User: How can a nanobody grip a site that mixes greasy side chains and exposed backbone with many positive charges? The target is ribonuclease P protein component 2 from a Candidatus Woesearchaeota archaeon.

Target sequence: MRRETEEGKFSMKKIMPSLREKNRYIAYTIKTSKALNEKNAKKAMYDEIVRKLGELEAAKASLLILDDFKEGKGIIKVNNKYKDKVISALMLINELEGSNVNIETQGVSGTIKKLRRKFTN

Starting nanobody: QVQLQESGGGLVQAGGSLRLSCAVSGISVGESTMYWYRQAPGKQRELVAIIYGQNKTAYADSAKGRFTISRDNTKNTVYLQMDNLKPEDTAVYYCNASFDDDDYWGQGTQVTVSS

Computed backbone of the complex, before any changes:
């Protein structure tokens, strides 16, 4: 769909430097009293982070919410230079899908395997 | 072990279309930065299209409006839809993946556009 391409449309020259940089993985937990739909919660969280950072910064951050979302826990992949900005954005989110939430960062790792092992145990 | 296998190349007349596929094993295309490169005879390899992050894309000027990169995470496959092909698009097209500081390359698939 052309809308998907429009949403991601950025100059290759603007984006390539950040794509060469190292990534980090952020483990998060969404604290809420109400059950959240996994797909909708991920989309809502992504949209809130983008809203707080701005479209260009979010694109440079290579922001990706991984499919590891389970029982309110998940992983975000982010450019290392934008790690702290994304963590800060998560702390400012207080509502998802109309429900009050508190999003806590549980850890950061340079490799996804190390972080996934901690979550499954 | 990570493997990338391109397919879908061939001979096509100018103005035609081709869809290239890159089947990936060993890593997730949805969690990787995926690239299409091409190299024409006697030329340097050039970047054509990128898909990264949450479905963000970027294109070389030569590809904008004619080429579309996409991926299917269920099939772990990346595509390059090439429309309105021109003789200057003749090249070997390579799939490239970046995941956790490692680069992986396919063997390439030939695209030949005749006038």
């Amino acid at each position: 769909m052309r809308r998907e391409t429009e949403e991601g449309k950025f100059s290759m020259k603007k984006i390539m430097p950040s794509l060469r940089e190292k990534n980090r993985y952020i483990a998060y937990t969404i604290k809420t009293s109400k059950a959240l739909n996994e797909k909708n919660a991920k989309k809502a969280m992504y949209d809130e982070i983008v809203r707080k950072l701005g479209e260009l910064e979010a694109a440079k951050a290579s922001l990706l919410i991984l499919d590891d979302f389970k029982e309110g826990k998940g992983i975000i992949k982010v450019n290392n230079k934008y790690k702290d900005k994304v963590i800060s954005a998560l702390m400012l989110i207080n509502e998802l899908e109309g429900s009050n939430v508190n999003i806590e960062t549980q850890g950061v790792s340079g490799t996804i395997k190390k972080l996934r092992r901690k979550f499954t145990n | 072990q990570v493997q990338l296998q391109e397919s879908g190349g061939g001979l096509v007349q100018a103005g035609g279309s081709l869809r290239l596929s890159c089947a990936v094993s060993g890593i997730s295309v949805g969690e990787s930065t995926m690239y299409w490169y091409r190299q024409a005879p006697g030329k340097q390899r050039e970047l054509v299209a990128i898909i990264y992050g949450q479905n963000k894309t970027a294109y070389a000027d030569s590809a904008k409006g004619r080429f579309t990169i996409s991926r299917d995470n269920t099939k772990n496959t990346v595509y390059l839809q090439m429309d309105n092909l021109k003789p200057e698009d003749t090249a070997v097209y390579y799939c490239n993946a970046s995941f956790d500081d490692d680069d992986y390359w396919g063997q390439g698939t030939q695209v030949t556009v005749s006038s």

Model: It has to bury hydrophobic surface while finding partners for any polar groups it takes out of water. In the starting model, the binder's CDR2 lies against target M12, I15, M16 and L19 and hydrogen-bonds to the backbone of target L63 and I65, while CDR1 and CDR3 each add a salt bridge. All structures and outcomes here come from computing and comparing models, not from measurement. Numbering is sequential along each chain rather than by an antibody scheme.

User: Does combining E31K, Y35N and G53Q make this a weaker binder?

Model: Yes, it is predicted to be much weaker, with no reliable placement on the target. Binder E31 in CDR1 normally forms a salt bridge with target R116, which lysine could turn into repulsion. The other two substitutions alter light contacts and may share the blame.

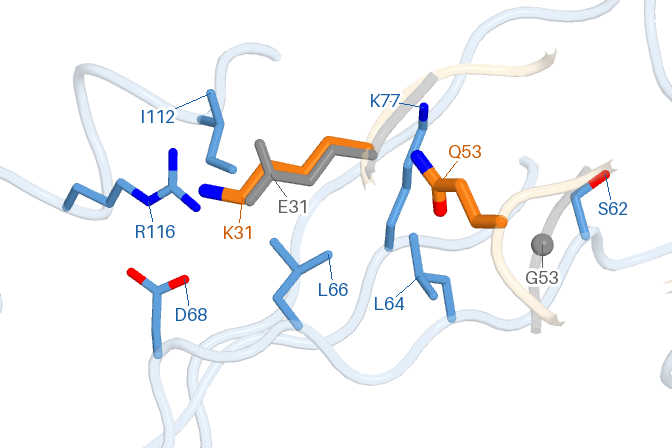
E31K and G53Q overlaid on the parent pose near target S62, L64, K77 and R116, with old side chains gray, new ones orange and target residues blue. Each close-up shows one of several predicted models, with close polar atoms joined by dashes; the text follows the consensus of the predictions, so the two can differ.

User: Is K56F harmful or helpful?

Model: Neither, apparently: predicted binding is about the same. Binder K56 in CDR2 touches target G8 and pairs with target E55. The mutant docks differently, with no consistent partner for the phenylalanine, and is not carried forward.

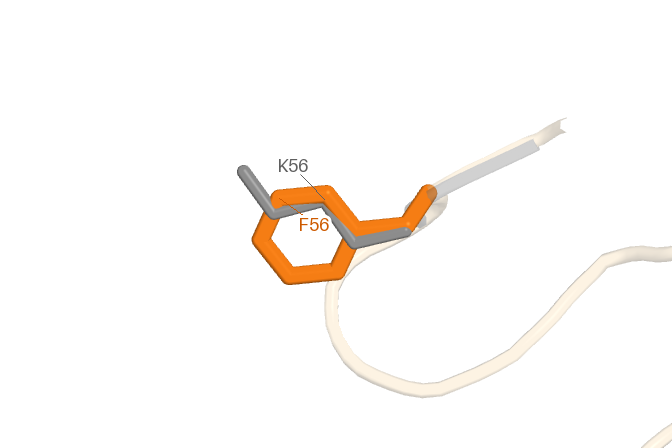
K56F, with the old binder overlaid on the new pose and no target residue close enough to draw.

User: How would I50V, N55V and K56F together change engagement with the target?

Model: They greatly strengthen predicted engagement, and this mutant becomes the parent sequence. Binder F56 gives up the lysine's salt bridge but settles among target F10, Y46, A58, A59 and L63, a hydrophobic pocket suited to an aromatic ring. Binder V50 keeps target M12 and L19 but loses M16, and binder V55 grazes target G8 and Y46, where asparagine has no steady contact. Binder Y52 and T57 also gain hydrogen bonds to the backbone of target A59 and F10, respectively. Since K56F alone is neutral, one or both valines probably help seat the ring.

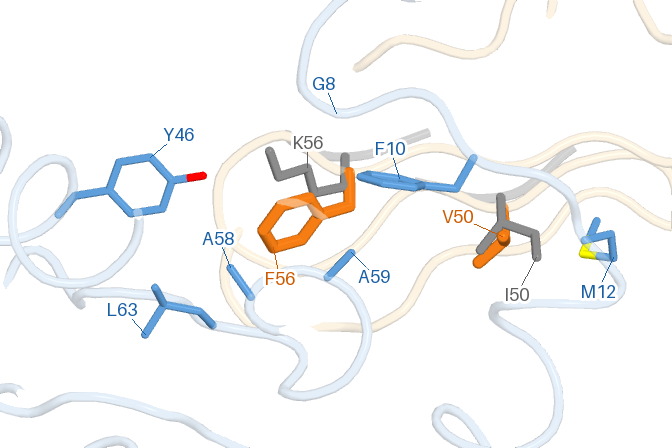
K56F and I50V with target F10, M12, Y46, A58, A59 and L63.

User: Does restoring the lysine with F56K represent an improvement?

Model: No, a predicted regression. Lysine retains only target A59 from the pocket, and those two new hydrogen bonds disappear, though binder F99 gains contact with target I112. This isolates a contribution from phenylalanine in this background, and F56 stays.

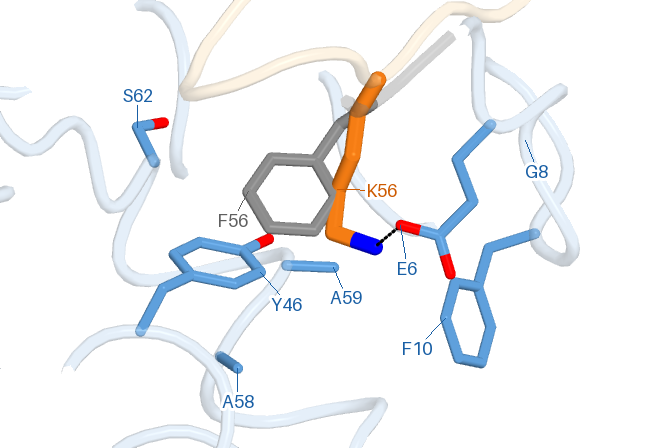
F56K with target F10, Y46, A58 and A59.

User: Suppose Y52N were introduced. What would happen to binding?

Model: It is expected to weaken greatly. Binder Y52 rests against target I15, L19, A59 and S62. Asparagine keeps the bond to the A59 backbone and adds one to S62, but no longer covers I15 or L19, and binder F56 loses target L63. New contacts from binder Y35 and Y37 around target R20 don't compensate, suggesting that the ring's hydrophobic bulk matters more than extra hydrogen bonds.

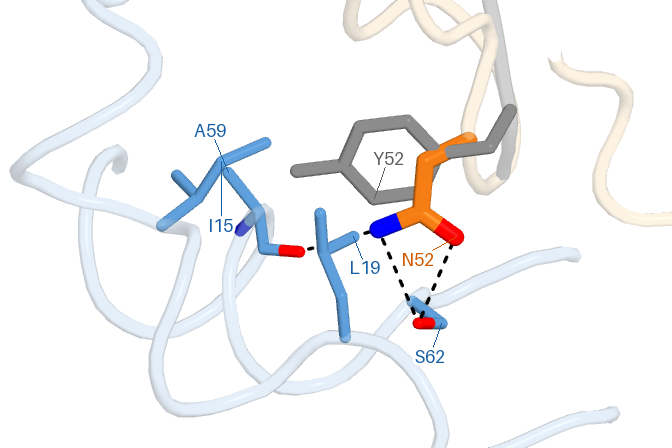
Y52N with target I15, L19, A59 and S62.

User: Does the combination of G53P, F56Y and F99Y weaken the binder?

Model: Yes, severely in the prediction, which finds no dependable binding mode. Proline could distort CDR2 beside target S62 to L64, and tyrosine at binder position 56 would bring a hydroxyl into the hydrophobic pocket. Binder F99 only brushes the target. These effects can't be separated.

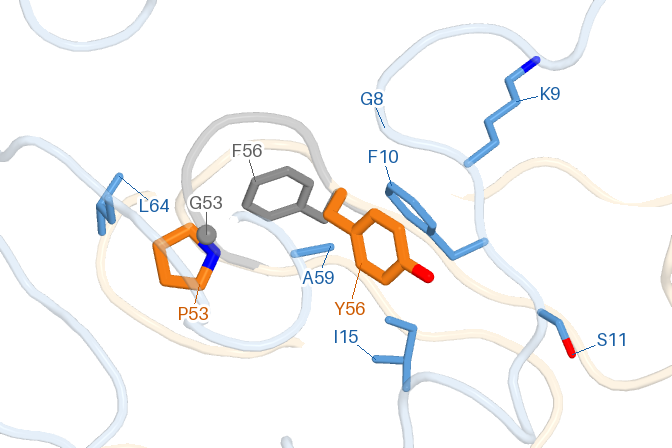
F56Y and G53P overlaid on the parent pose near target F10, A59 and L64.

User: Is a mutant with Y52I, V55Y and D100K helped or harmed?

Model: Badly harmed, apparently, and its modelled placement is uncertain. It removes the binder's Y52 ring, enlarges the lightly touching V55, and reverses the charge of D100 in CDR3, which hydrogen-bonds to target Y25. Losing the ring fits the Y52N result, but any of the three could contribute.

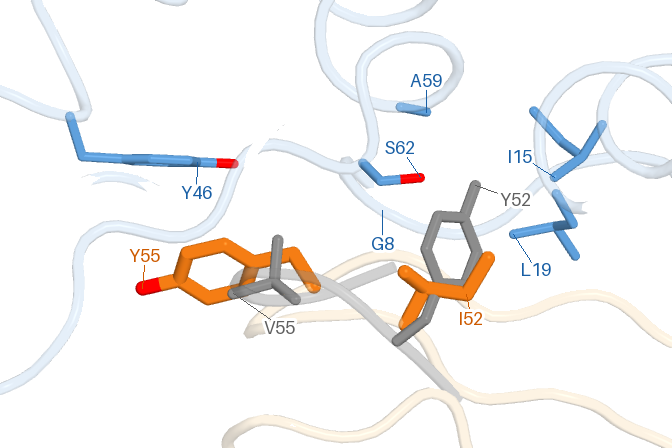
Y52I and V55Y overlaid on the parent pose near target I15, L19, Y46 and A59.

User: How would T57F change engagement?

Model: It sharply weakens predicted engagement, leaving no trustworthy pose. Binder T57 pairs backbone to backbone with target G8 and F10. Phenylalanine has the same backbone groups, so perhaps the small, branched threonine favors the extended shape that pairing needs.

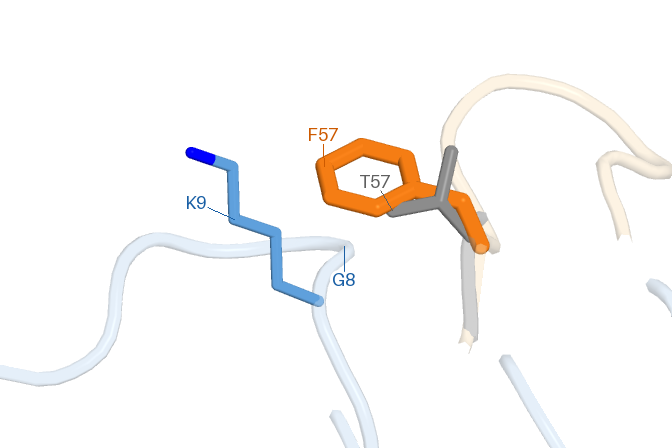
T57F overlaid on the parent pose beside target G8 and K9.

User: Do S32G, F56S and D100E together improve binding?

Model: No, they give a large predicted regression without a settled complex. Serine is probably too small and polar for the pocket that binder F56 fills. However, glycine may also loosen CDR1, and the longer glutamate may miss target Y25.

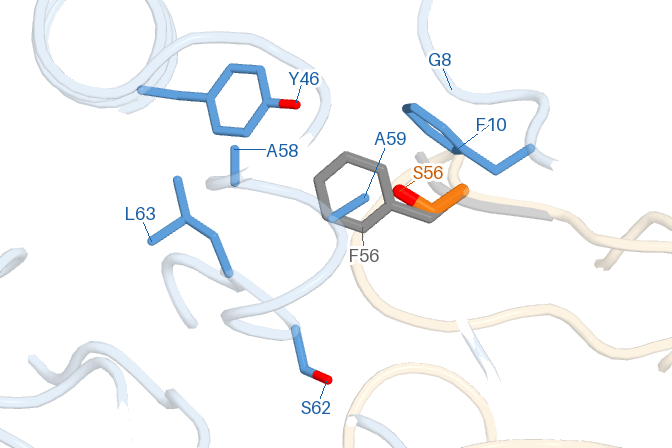
F56S overlaid on the parent pose among target F10, Y46, A58, A59 and L63.

User: Suppose S32T were introduced alone. What would happen?

Model: Predicted binding drops steeply, and the binder has no clear position. Binder S32 only skims target K77, so its contacts don't explain why one added methyl group costs so much.

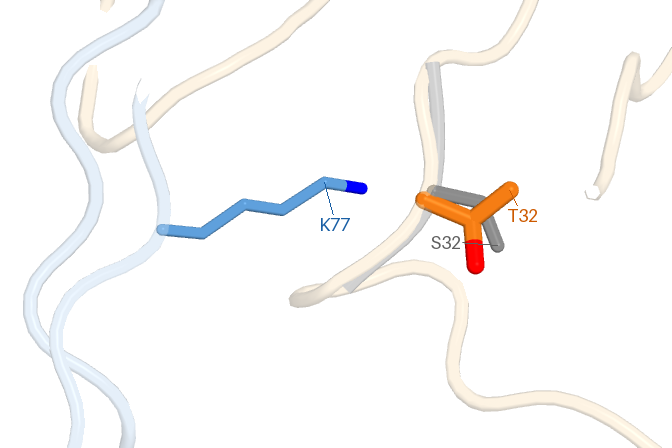
S32T overlaid on the parent pose beside target K77.

User: Does Y35V make it a weaker binder?

Model: Yes, far weaker by prediction, with no reliable docking. Binder Y35 touches target M16 and L19 only lightly. Its ring might support neighboring binder side chains, but the contacts alone don't account for the loss.

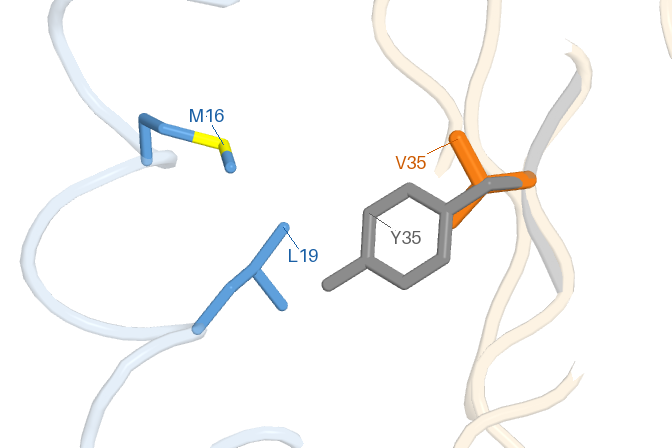
Y35V overlaid on the parent pose near target M16 and L19.

User: Are G53L, A58Q and F99Q together harmful or helpful?

Model: Very harmful, apparently, and no convincing complex is predicted. Binder A58 sits against target M12, where a larger, polar glutamine may fit poorly. Leucine could crowd the target loop around L63, and binder F99's faint contacts with target Y25, K77 and I112 are also at risk. No single cause is isolated.

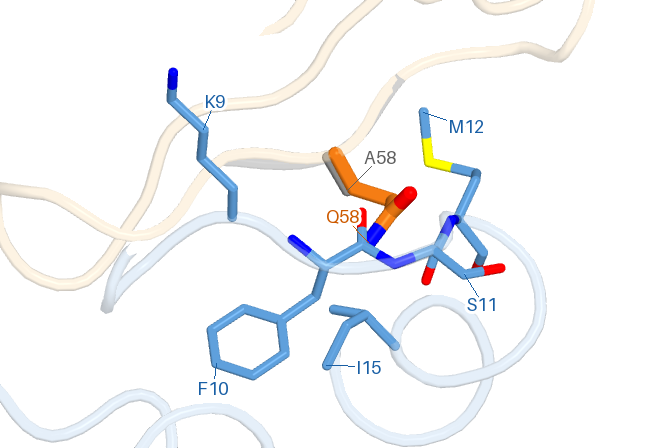
A58Q overlaid on the parent pose near target F10, M12 and I15.

User: How would Q54V change engagement?

Model: It weakens computed engagement greatly, and the pose becomes uncertain. Binder Q54 lies against target Y46 and L64, pairs its backbone with target L63, and reaches the backbone of target I65 with its side chain. Valine cannot make that last hydrogen bond, which may be part of the cost.

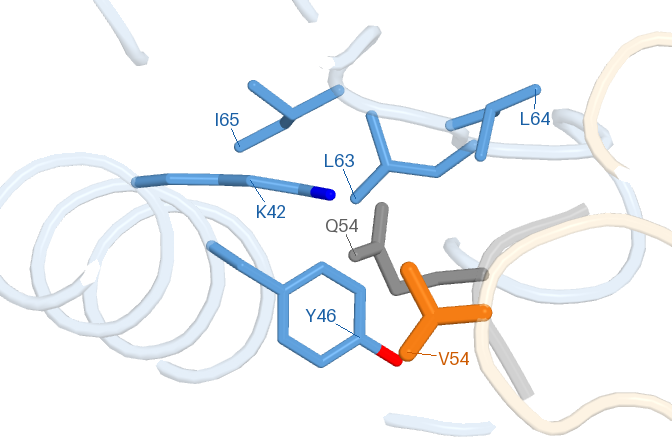
Q54V overlaid on the parent pose near target Y46, L63, L64 and I65.

User: Does the Y59E mutant represent an improvement?

Model: Yes, a predicted improvement, and it becomes the parent sequence. Binder Y59 makes only glancing contact with target F10 and M12, whereas glutamate forms a salt bridge with target K9. The gain plausibly comes from trading an underused ring for a complementary charge.

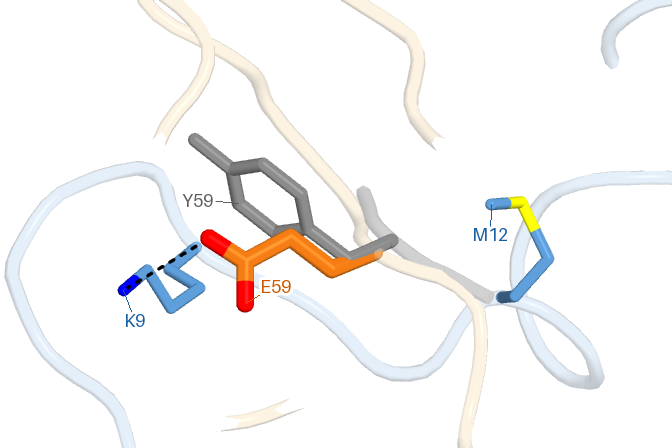
Y59E with target K9 and M12.

User: Suppose Y35W, T57K and D101E were introduced. What would happen?

Model: Binding is expected to weaken greatly, with no well-defined pose. Binder Y35 and T57 are each sensitive to other single substitutions, and lysine would add positive charge near target K9. Glutamate keeps the charge of binder D101 but could shift its salt bridge with target K22. Their separate effects are unknown.

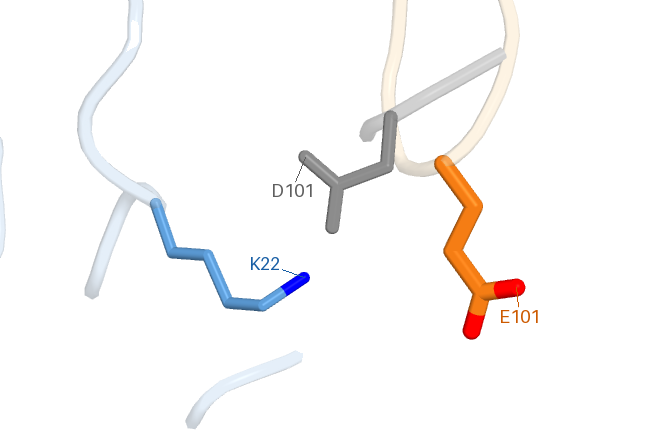
D101E overlaid on the parent pose beside target K22.

User: Does Q54W weaken the binder?

Model: Yes, it is predicted to be weaker. Tryptophan keeps the backbone pairing with target L63 and spreads across target K42, K43, Y46 and I65, but loses glutamine's hydrogen bond to the I65 backbone. Broader contact seems only a partial replacement for that bond.

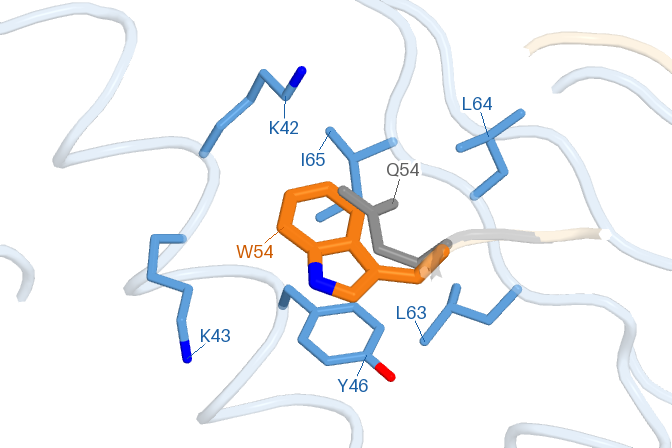
Q54W with target K42, K43, Y46, L63 and I65.

User: Is combining Y52E, V55W and F56W harmful or helpful?

Model: Very harmful, according to a prediction that cannot place the binder with confidence. Glutamate would put a charge where tyrosine covers target I15 and L19, and two adjacent tryptophans may overfill the space around target Y46. Either or both could be responsible.

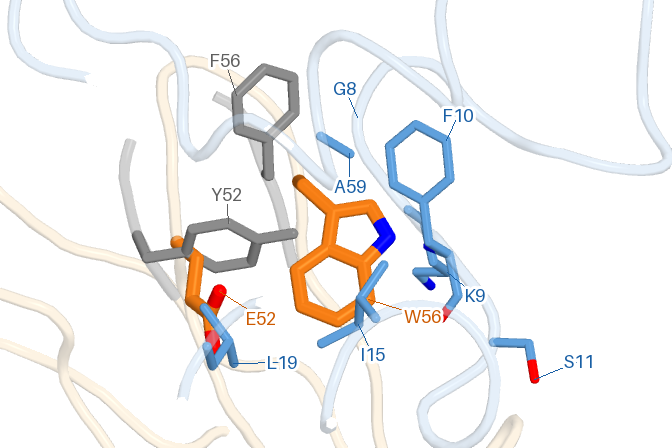
F56W and Y52E overlaid on the parent pose near target F10, I15, L19 and A59.

User: How would E31G, V50L and V55S change engagement?

Model: They weaken predicted engagement, and the binder docks differently. Binder L50 meets target D84, I87 and M91 in place of M12 and L19, while binder G31 and S55 have no lasting contacts. Losing the salt bridge to target R116 may encourage the move, but that substitution isn't isolated.

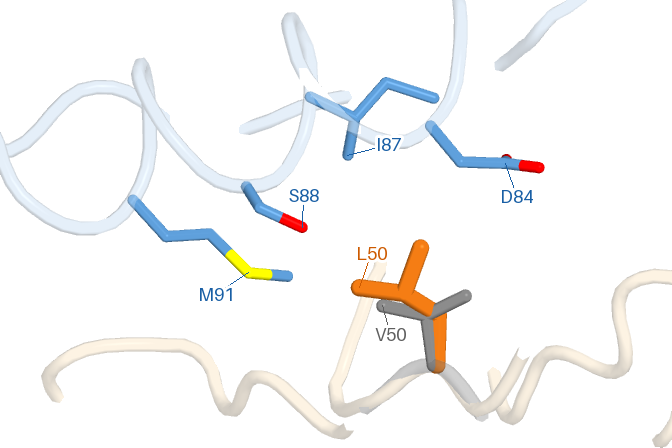
V50L near target D84, I87, S88 and M91, with the old binder overlaid on the new pose.

User: Which design comes out best overall?

Model: The one carrying I50V, N55V, K56F and Y59E. It is predicted to bind far better than the start, with a confidently modelled interface.

Final sequence: QVQLQESGGGLVQAGGSLRLSCAVSGISVGESTMYWYRQAPGKQRELVAVIYGQVFTAEADSAKGRFTISRDNTKNTVYLQMDNLKPEDTAVYYCNASFDDDDYWGQGTQVTVSS

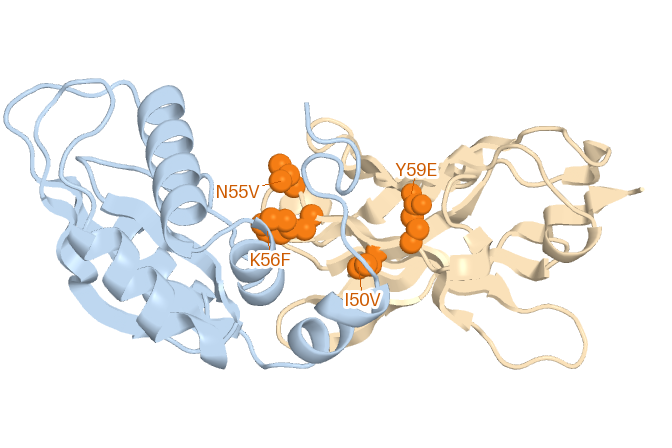
The whole final complex, with the target pale blue, the binder pale orange and side chains that differ from the start as orange spheres.

User: What does this target want from a binder?

Model: The predictions favor a CDR2 that combines hydrophobic packing with hydrogen bonds to the target backbone. On the binder, that means F56, accompanied by V50 and V55, in the pocket by target F10 and Y46, and Y52 covering target I15 and L19. Binder Q54 supplies an amide for the target I65 backbone, and binder T57 pairs with target G8 and F10. Nonpolar binder L47, V50 and A58 cover target M12.

Around that core, the models favor acidic side chains: binder E31, E59 and D101 face target R116, K9 and K22, respectively, and binder D100 bonds to target Y25.

They disfavor removing the binder's rings at 35, 52 and 56, putting a hydrophobic residue at 54, or enlarging S32 or T57. Keeping binder G53 also looks prudent, though it is only ever replaced alongside other residues. As binder S32 and Y35 suggest, light contact with the target does not mean a position is free to change.